# Changes to a nanobody directed at ribosomal protein bS16

The target was small ribosomal subunit protein bS16 from Gammaproteobacteria.

Target sequence: MVKIRLSRGGAKGRPFYHIIVTDGRNARDGRNIERVGYFNPIAAGKDVRLELDTAKVKAWVEKGAQMTEKVKSLYKEANKKAA

Starting nanobody (VHH), numbered sequentially: QVQLVESGGALVQPGGSLRLSCAASGFTDRFYTDRWYRQAPGKEREWVATITSILREKAYEDSVKGRFTISRDDARNTVYLQMNSLKPEDTAVYYCAKGEVPFTPGGPYTSWGQGTQVTVSS

Modelled complex:
């Protein structure tokens, strides 16, 4: 089962997430296929909060990939920015 | 390894305009940011502007909003800073930077140019 989910990539106390496509029976056990974006929940000033390749996410979802709830929320946010 | 070369710095009068260029060579990660920083004499290097690689979102330090515009030409792999209504306070060495996210100024995946001098004076 292919999932699109957050993967913690930041240092301790400095949350930062990659948005990745994984393949496996369990999203936590899945193999990382590719990165499609990132999310910085503490972004301020010079920092970028969200970047997401919405065309690539759409293509994966059309092939049956499932987004986590947080990824769905970020996908909506990114689509508003791309519009 | 990414190499960055700034150009376009000059001496200009207050109220004048300049366009800085930052030409990049070498490969880059798909997810990166391009940024401009500046360092005035006796001050710490400060962030000026950011443009994102995918959504092309732009952000500016408050003192330059409405006067400076960051942009990117993908065909030339070049980032620009259009500076209008220049003030003496804008006098600094301007540096471009390109780095993978999360952006870390001193990190191993962050490249800096050598800088270009902008002087705003009568």
């Amino acid at each position: 089962m292919v999932k699109i989910r957050l993967s913690r990539g930041g240092a301790k106390g400095r949350p930062f997430y990659h948005i990745i496509v994984t393949d496996g029976r369990n999203a936590r056990d899945g193999r990382n296929i590719e990165r499609v974006g990132y999310f910085n929940p503490i972004a301020a000033g010079k920092d970028v909060r969200l970047e997401l390749d919405t065309a690539k996410v759409k293509a994966w979802v059309e092939k049956g990939a499932q987004m986590t709830e947080k990824v769905k929320s970020l996908y909506k946010e990114a689509n508003k920015k791309a519009a | 390894q990414v190499q960055l070369v700034e150009s376009g710095g000059a001496l200009v009068q207050p109220g004048g305009s300049l366009r800085l260029s930052c030409a990049a060579s070498g490969f880059t990660d798909r997810f990166y940011t391009d940024r401009w920083y500046r360092q005035a004499p006796g001050k710490e290097r400060e962030w000026v502007a950011t443009i994102t690689s995918i959504l092309r979102e732009k952000a500016y330090e408050d003192s330059v909003k409405g006067r400076f515009t960051i942009s990117r030409d993908d065909a030339r792999n070049t980032v620009y800073l259009q500076m209008n209504s220049l003030k003496p306070e804008d006098t600094a060495v301007y540096y471009c930077a390109k780095g993978e996210v999360p952006f870390t100024p001193g990190g191993p995946y962050t490249s800096w140019g050598q800088g270009t001098q902008v002087t705003v004076s009568s």

All structures and shifts in binding reported here were predicted by computation rather than measured.

## Round 1: T52S

Binder T52 in CDR2, which lay against target V48 and hydrogen-bonded to E51, was changed to serine. With T52S in place, the binder was predicted to outperform the starting design, and it became the template, the design on which further changes were made. Serine kept both interactions, while binder T33 settled against target V48 and binder L55 against target L50 and A78. Removing a methyl group may have let the neighbouring residues fit more closely.

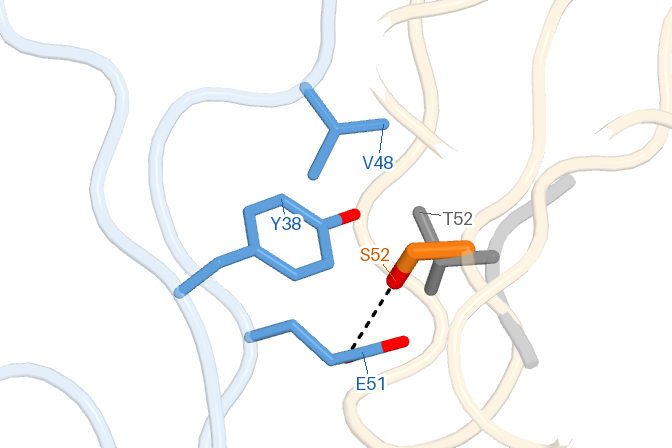
T52S beside target Y38, V48 and E51, with the old side chain in gray, the new in orange and target residues in blue. The close-ups each come from a single predicted structure, whose polar contacts are dashed; the text goes by what most predictions agree on, which may be fewer bonds.

## Round 2: V101F

V101F enlarged a CDR3 residue that rested on target F16 and Y38. Its predicted effect on binding was neutral, and the template was kept. Phenylalanine retained those partners and reached target H18 and N40, suggesting that valine already supplied the useful hydrophobic contact.

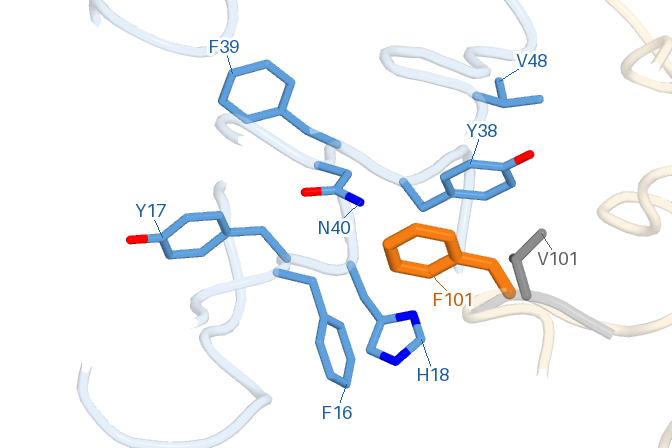
V101F with target residues including F16, H18, Y38 and N40.

## Round 3: R30K and E57M

Binder R30 in CDR1 formed a salt bridge with target D53, near the like-charged K56. Binder E57 in CDR2 touched target V48, hydrogen-bonded to the R49 backbone and paired with K81. For the R30K/E57M variant, the modelled interface bound no differently, so the template stood. Lysine preserved the D53 bridge, while methionine lay against V48 and K81 without the polar bonds. Those bonds may have been worth little, unless the changes offset each other.

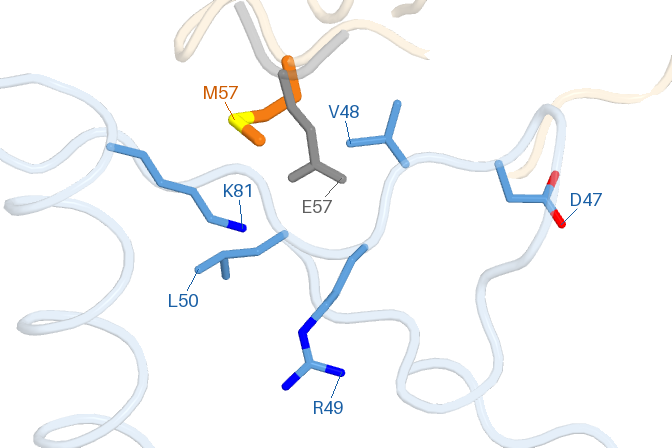
E57M with target residues including V48, R49 and K81.

## Round 4: F31L and L55N

Binder F31 in CDR1 covered the target strand from R35 to Y38 and touched E51. Binder L55 in CDR2 contacted target L50, E51 and A78. With F31L and L55N in place, the binder was predicted to underperform the template, and both were dropped. Leucine reached only target R35 and G37, and asparagine gave up L50 and A78 while gaining a hydrogen bond to the L52 backbone. The bridge to target D53 also disappeared, as did the packing of binder T33 and S52 against V48. Reduced hydrophobic coverage was a plausible cause, though neither change was isolated.

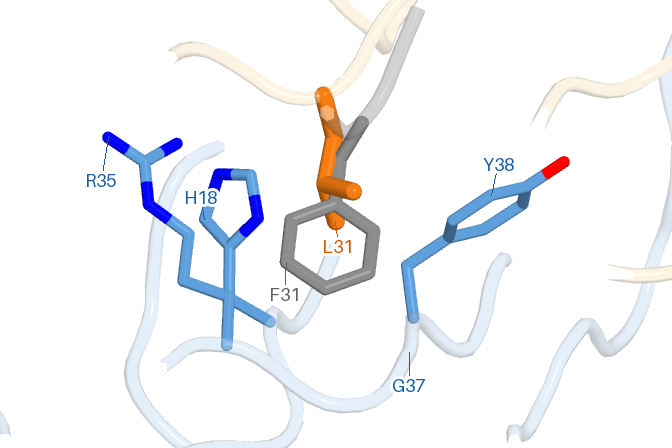
F31L near target H18, R35, G37 and Y38, with the old binder superimposed on the new pose.

## Round 5: L55V and P102L

L55V shortened the binder side chain facing target L50, E51 and A78, and P102L replaced a CDR3 proline resting on target F16. Judged against the template, their effect on predicted binding was a large reduction, and neither was kept. Valine lost target L50 and picked up K81, while the new leucine still touched F16. A β-branched residue may have fitted poorly, or the loop may have lost rigidity, but the modest contact differences did not explain so large a drop.

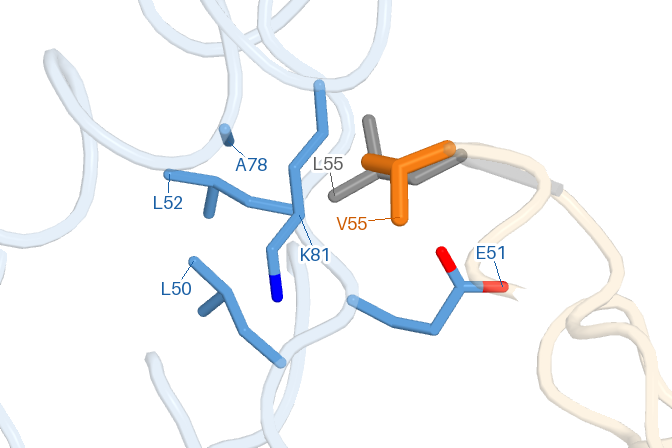
L55V among target L50, E51, L52, A78 and K81.

## Round 6: T33S and G99Q

Binder T33 in CDR1 leaned on target V48, whereas G99 in CDR3 made no lasting contact with the target. For the T33S/G99Q variant, the interface was predicted to bind better, making this the new template. Serine only grazed V48, and glutamine found no stable partner. Elsewhere, binder P102 left target F16, the binder V101 backbone hydrogen-bonded to target R35, and binder F103 met target H18 and I20. The benefit therefore seemed indirect, perhaps a repositioning of CDR3 by either change or both.

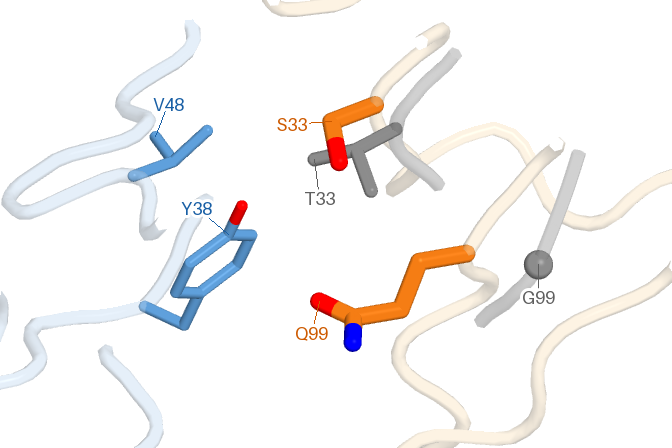
T33S and G99Q with target Y38 and V48.

## Round 7: P102I and P108F

In CDR3, binder P102 only brushed target H18 and R35, and P108 had no persistent target contact. With P102I and P108F in place, the binder outperformed the template in the prediction, and both were carried forward. Isoleucine remained as marginal as the proline, but F108 lay against target F16. This aromatic contact was a likely contributor, although replacing the prolines could also have relaxed the loop.

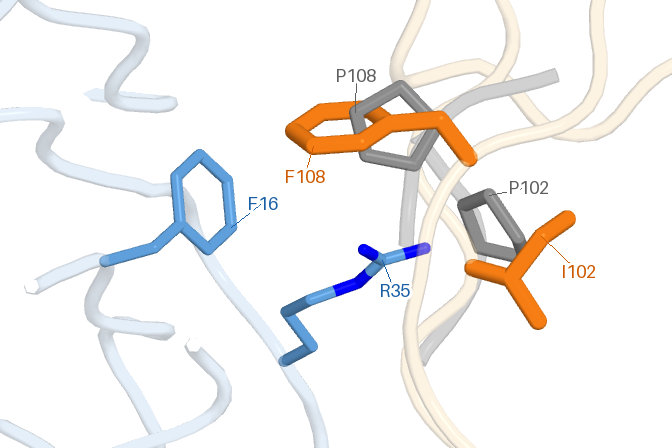
P102I and P108F with target F16 and R35.

## Round 8: L55W

L55W put a bulky ring where the binder's leucine met target L50, E51 and A78. The effect on computed binding was a reduction, and the template was retained. Tryptophan kept those partners and added target L52, K81 and A82, while the CDR3 backbone gained hydrogen bonds to target H18 and G9. The contacts did not account for the loss; accommodating the ring may have cost more than the extra surface returned.

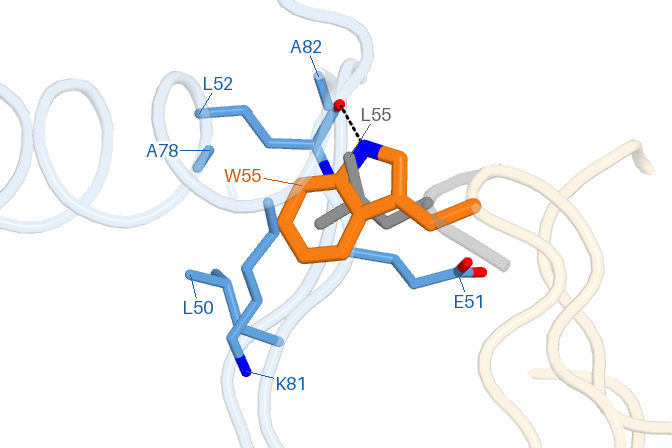
L55W among target L50, E51, L52, A78, K81 and A82.

## Round 9: D29L and S53E

Binder D29 in CDR1 formed a salt bridge with target R35, and binder S53 in CDR2 hydrogen-bonded through its backbone to target E51. For the D29L/S53E variant, the modelled interface bound far worse than the template's, and the pair was discarded. Leucine made no lasting contact, glutamate paired with target R35 and lost the E51 bond, and binder R30 no longer packed against target D53. The new salt bridge apparently could not replace the original arrangement, perhaps partly because it introduced an acid near E51.

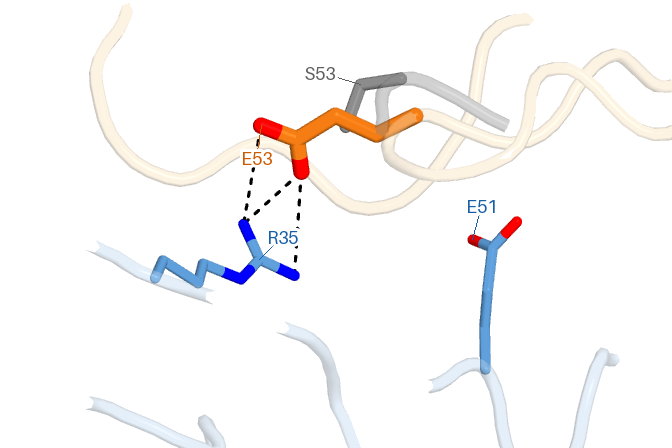
S53E near target R35 and E51, with the old binder superimposed on the new pose.

## Round 10: S33T and F103Y

Binder S33 lightly touched target V48, while F103 in CDR3 sat against target H18, I20, N32 and R35. With S33T and F103Y in place, the binder was predicted to match the template, which stayed unchanged. Threonine regained V48, tyrosine kept the ring's contacts and hydrogen-bonded to N32, and binder R30 paired with target E34. The added polar bonds may only have repaid the cost of displacing water.

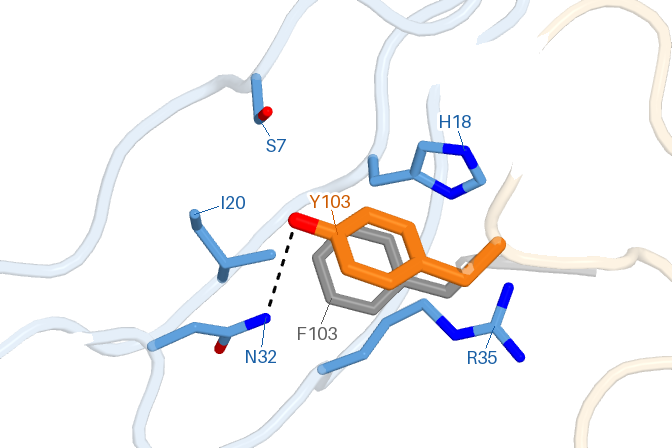
F103Y with target S7, H18, I20, N32 and R35.

## Round 11: S53N

S53N altered a CDR2 residue whose backbone bonded to target E51. Relative to the template, its predicted effect on binding was neutral, and serine was kept. Asparagine made the same bond, consistent with a main-chain interaction that tolerated another small, uncharged side chain.

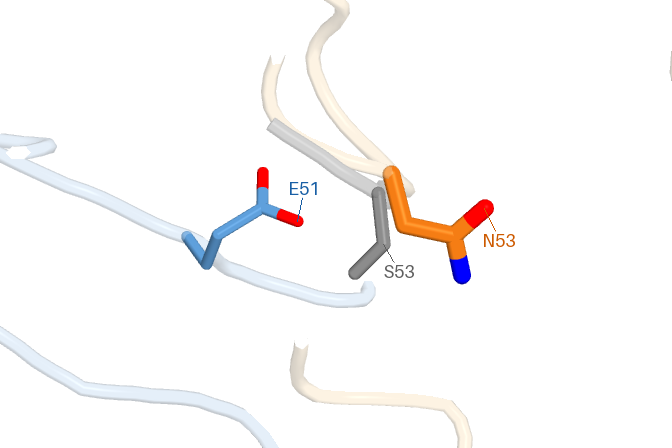
S53N beside target E51.

## Round 12: D29H and R35Y

Binder D29 paired with target R35, while the binder's own R35, in CDR1, lay along target K46 and hydrogen-bonded to its backbone. For the D29H/R35Y variant, the interface was expected to bind worse, so the template remained. Histidine scarcely reached target R35, and tyrosine touched K46 without the hydrogen bond. Either lost polar interaction could have been responsible.

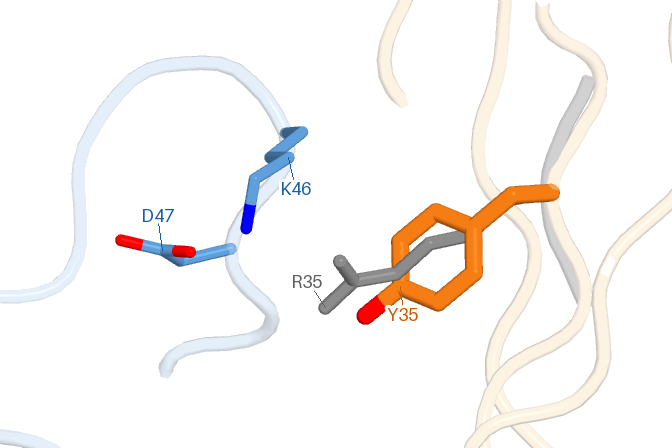
Binder change R35Y beside target K46 and D47.

## Round 13: V101D and F103E

Binder V101 contacted target F16 and Y38, with a backbone bond to R35, and binder F103 covered target H18, I20, N32 and R35. With V101D and F103E in place, the binder was predicted to fall far short of the template, and neither change was adopted. The variant could not be placed reliably on the target, leaving its contacts unknown. Burying carboxylates against a largely aromatic and aliphatic surface was probably too costly.

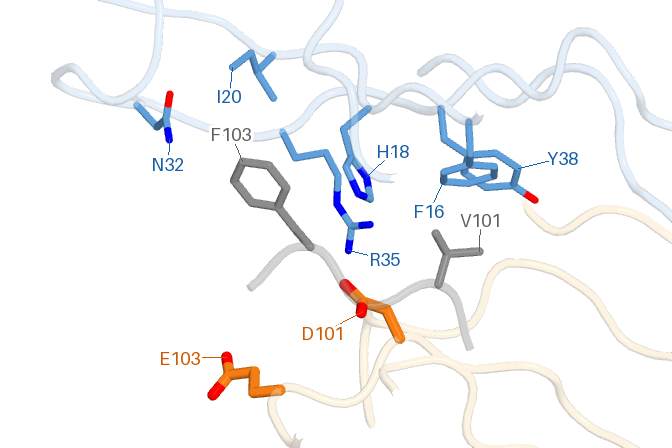
V101D and F103E overlaid on the earlier design's pose, near target F16, H18, I20, N32, R35 and Y38.

## Round 14: R30Y

R30Y replaced the CDR1 arginine that rested on target D53 and formed a salt bridge with it. The effect on predicted binding was a reduction, and the template kept its arginine. Tyrosine still touched D53 but offered a hydrogen bond in place of the charge pair. Together with the earlier tolerance of lysine, this suggested that positive charge mattered here.

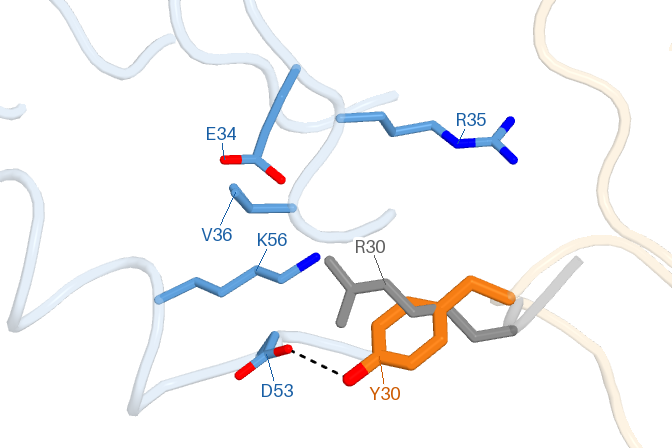
R30Y with target residues including E34, D53 and K56.

## Round 15: K58I and I102Y

Binder K58 in CDR2 had no consistent target partner, and I102 in CDR3 only skimmed target H18 and R35. For the K58I/I102Y variant, the computed interface bound about as well as before, and the template stood. I58 likewise found no partner, the Y102 backbone hydrogen-bonded to target H18, and binder E57 bonded to the target R49 backbone. Neither altered side chain appeared central to the interface.

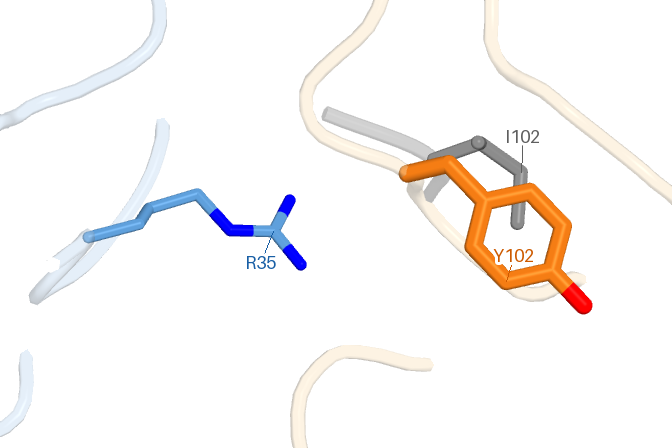
I102Y beside target R35.

## Round 16: Y32M and S52R

Binder Y32 in CDR1 made glancing contact with target Y38, and binder S52 nestled against target V48 and E51, hydrogen-bonding to the latter. With Y32M and S52R in place, the binder was predicted to underperform the template by a wide margin, and both were rejected. No dependable bound structure emerged. Arginine plausibly overcrowded a site where serine had surpassed even threonine, though a contribution from Y32M could not be excluded.

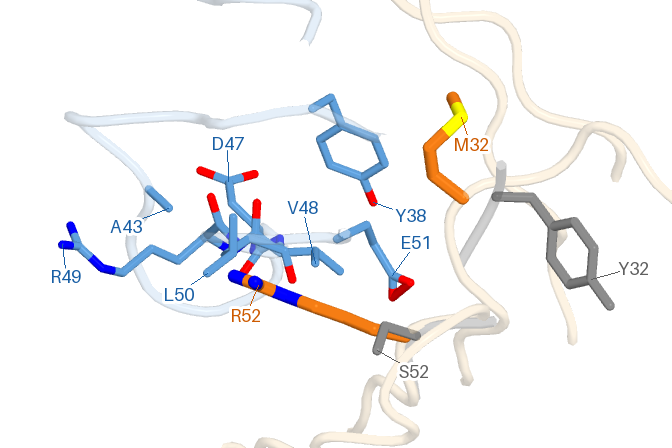
S52R and Y32M overlaid on the earlier design's pose, near target residues including Y38, V48 and E51.

## Final design: T33S, T52S, G99Q, P102I and P108F

The best design was the template established in round 7. It was predicted to bind far better than the starting nanobody, with a confidently modelled interface.

Final sequence: QVQLVESGGALVQPGGSLRLSCAASGFTDRFYSDRWYRQAPGKEREWVATISSILREKAYEDSVKGRFTISRDDARNTVYLQMNSLKPEDTAVYYCAKQEVIFTPGGFYTSWGQGTQVTVSS

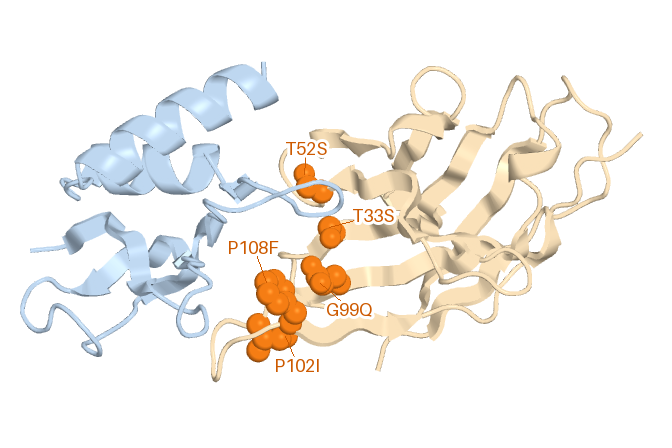
The final complex, with the target in pale blue, the binder in pale orange and side chains differing from the start as orange spheres.

## What the predictions favored

The predictions favored hydrophobic binder side chains over the target's strands and adjoining loops: F31 on target R35 to Y38, V101 on F16 and Y38, F103 on H18 and I20, and F108 on F16. Phenylalanine at binder position 101 and tyrosine at 103 were tolerated, whereas acids at both together were strongly disfavored.

CDR2 held target E51 through the binder's S52 side chain and the backbone of residues 53 to 55. Among the residues tried, small serine suited position 52 best and leucine suited 55, although only tryptophan was tested alone at 55. Position 53 accepted a small, uncharged polar residue. Binder S33 and Q99 were favored as a pair, probably through loop shape.

Around this core, the preferred designs kept an acid at binder position 29 for target R35 and a base at 30 for target D53. Binder R35 and T50 bonded to the target K46 backbone and framework W47 lay against G45 and K46, though T50 and W47 were never varied. The predictions argued against breaking the charge pairs at binder positions 29 and 30, adding bulk at 52 or 55, or assuming that extra contacts alone would improve a design.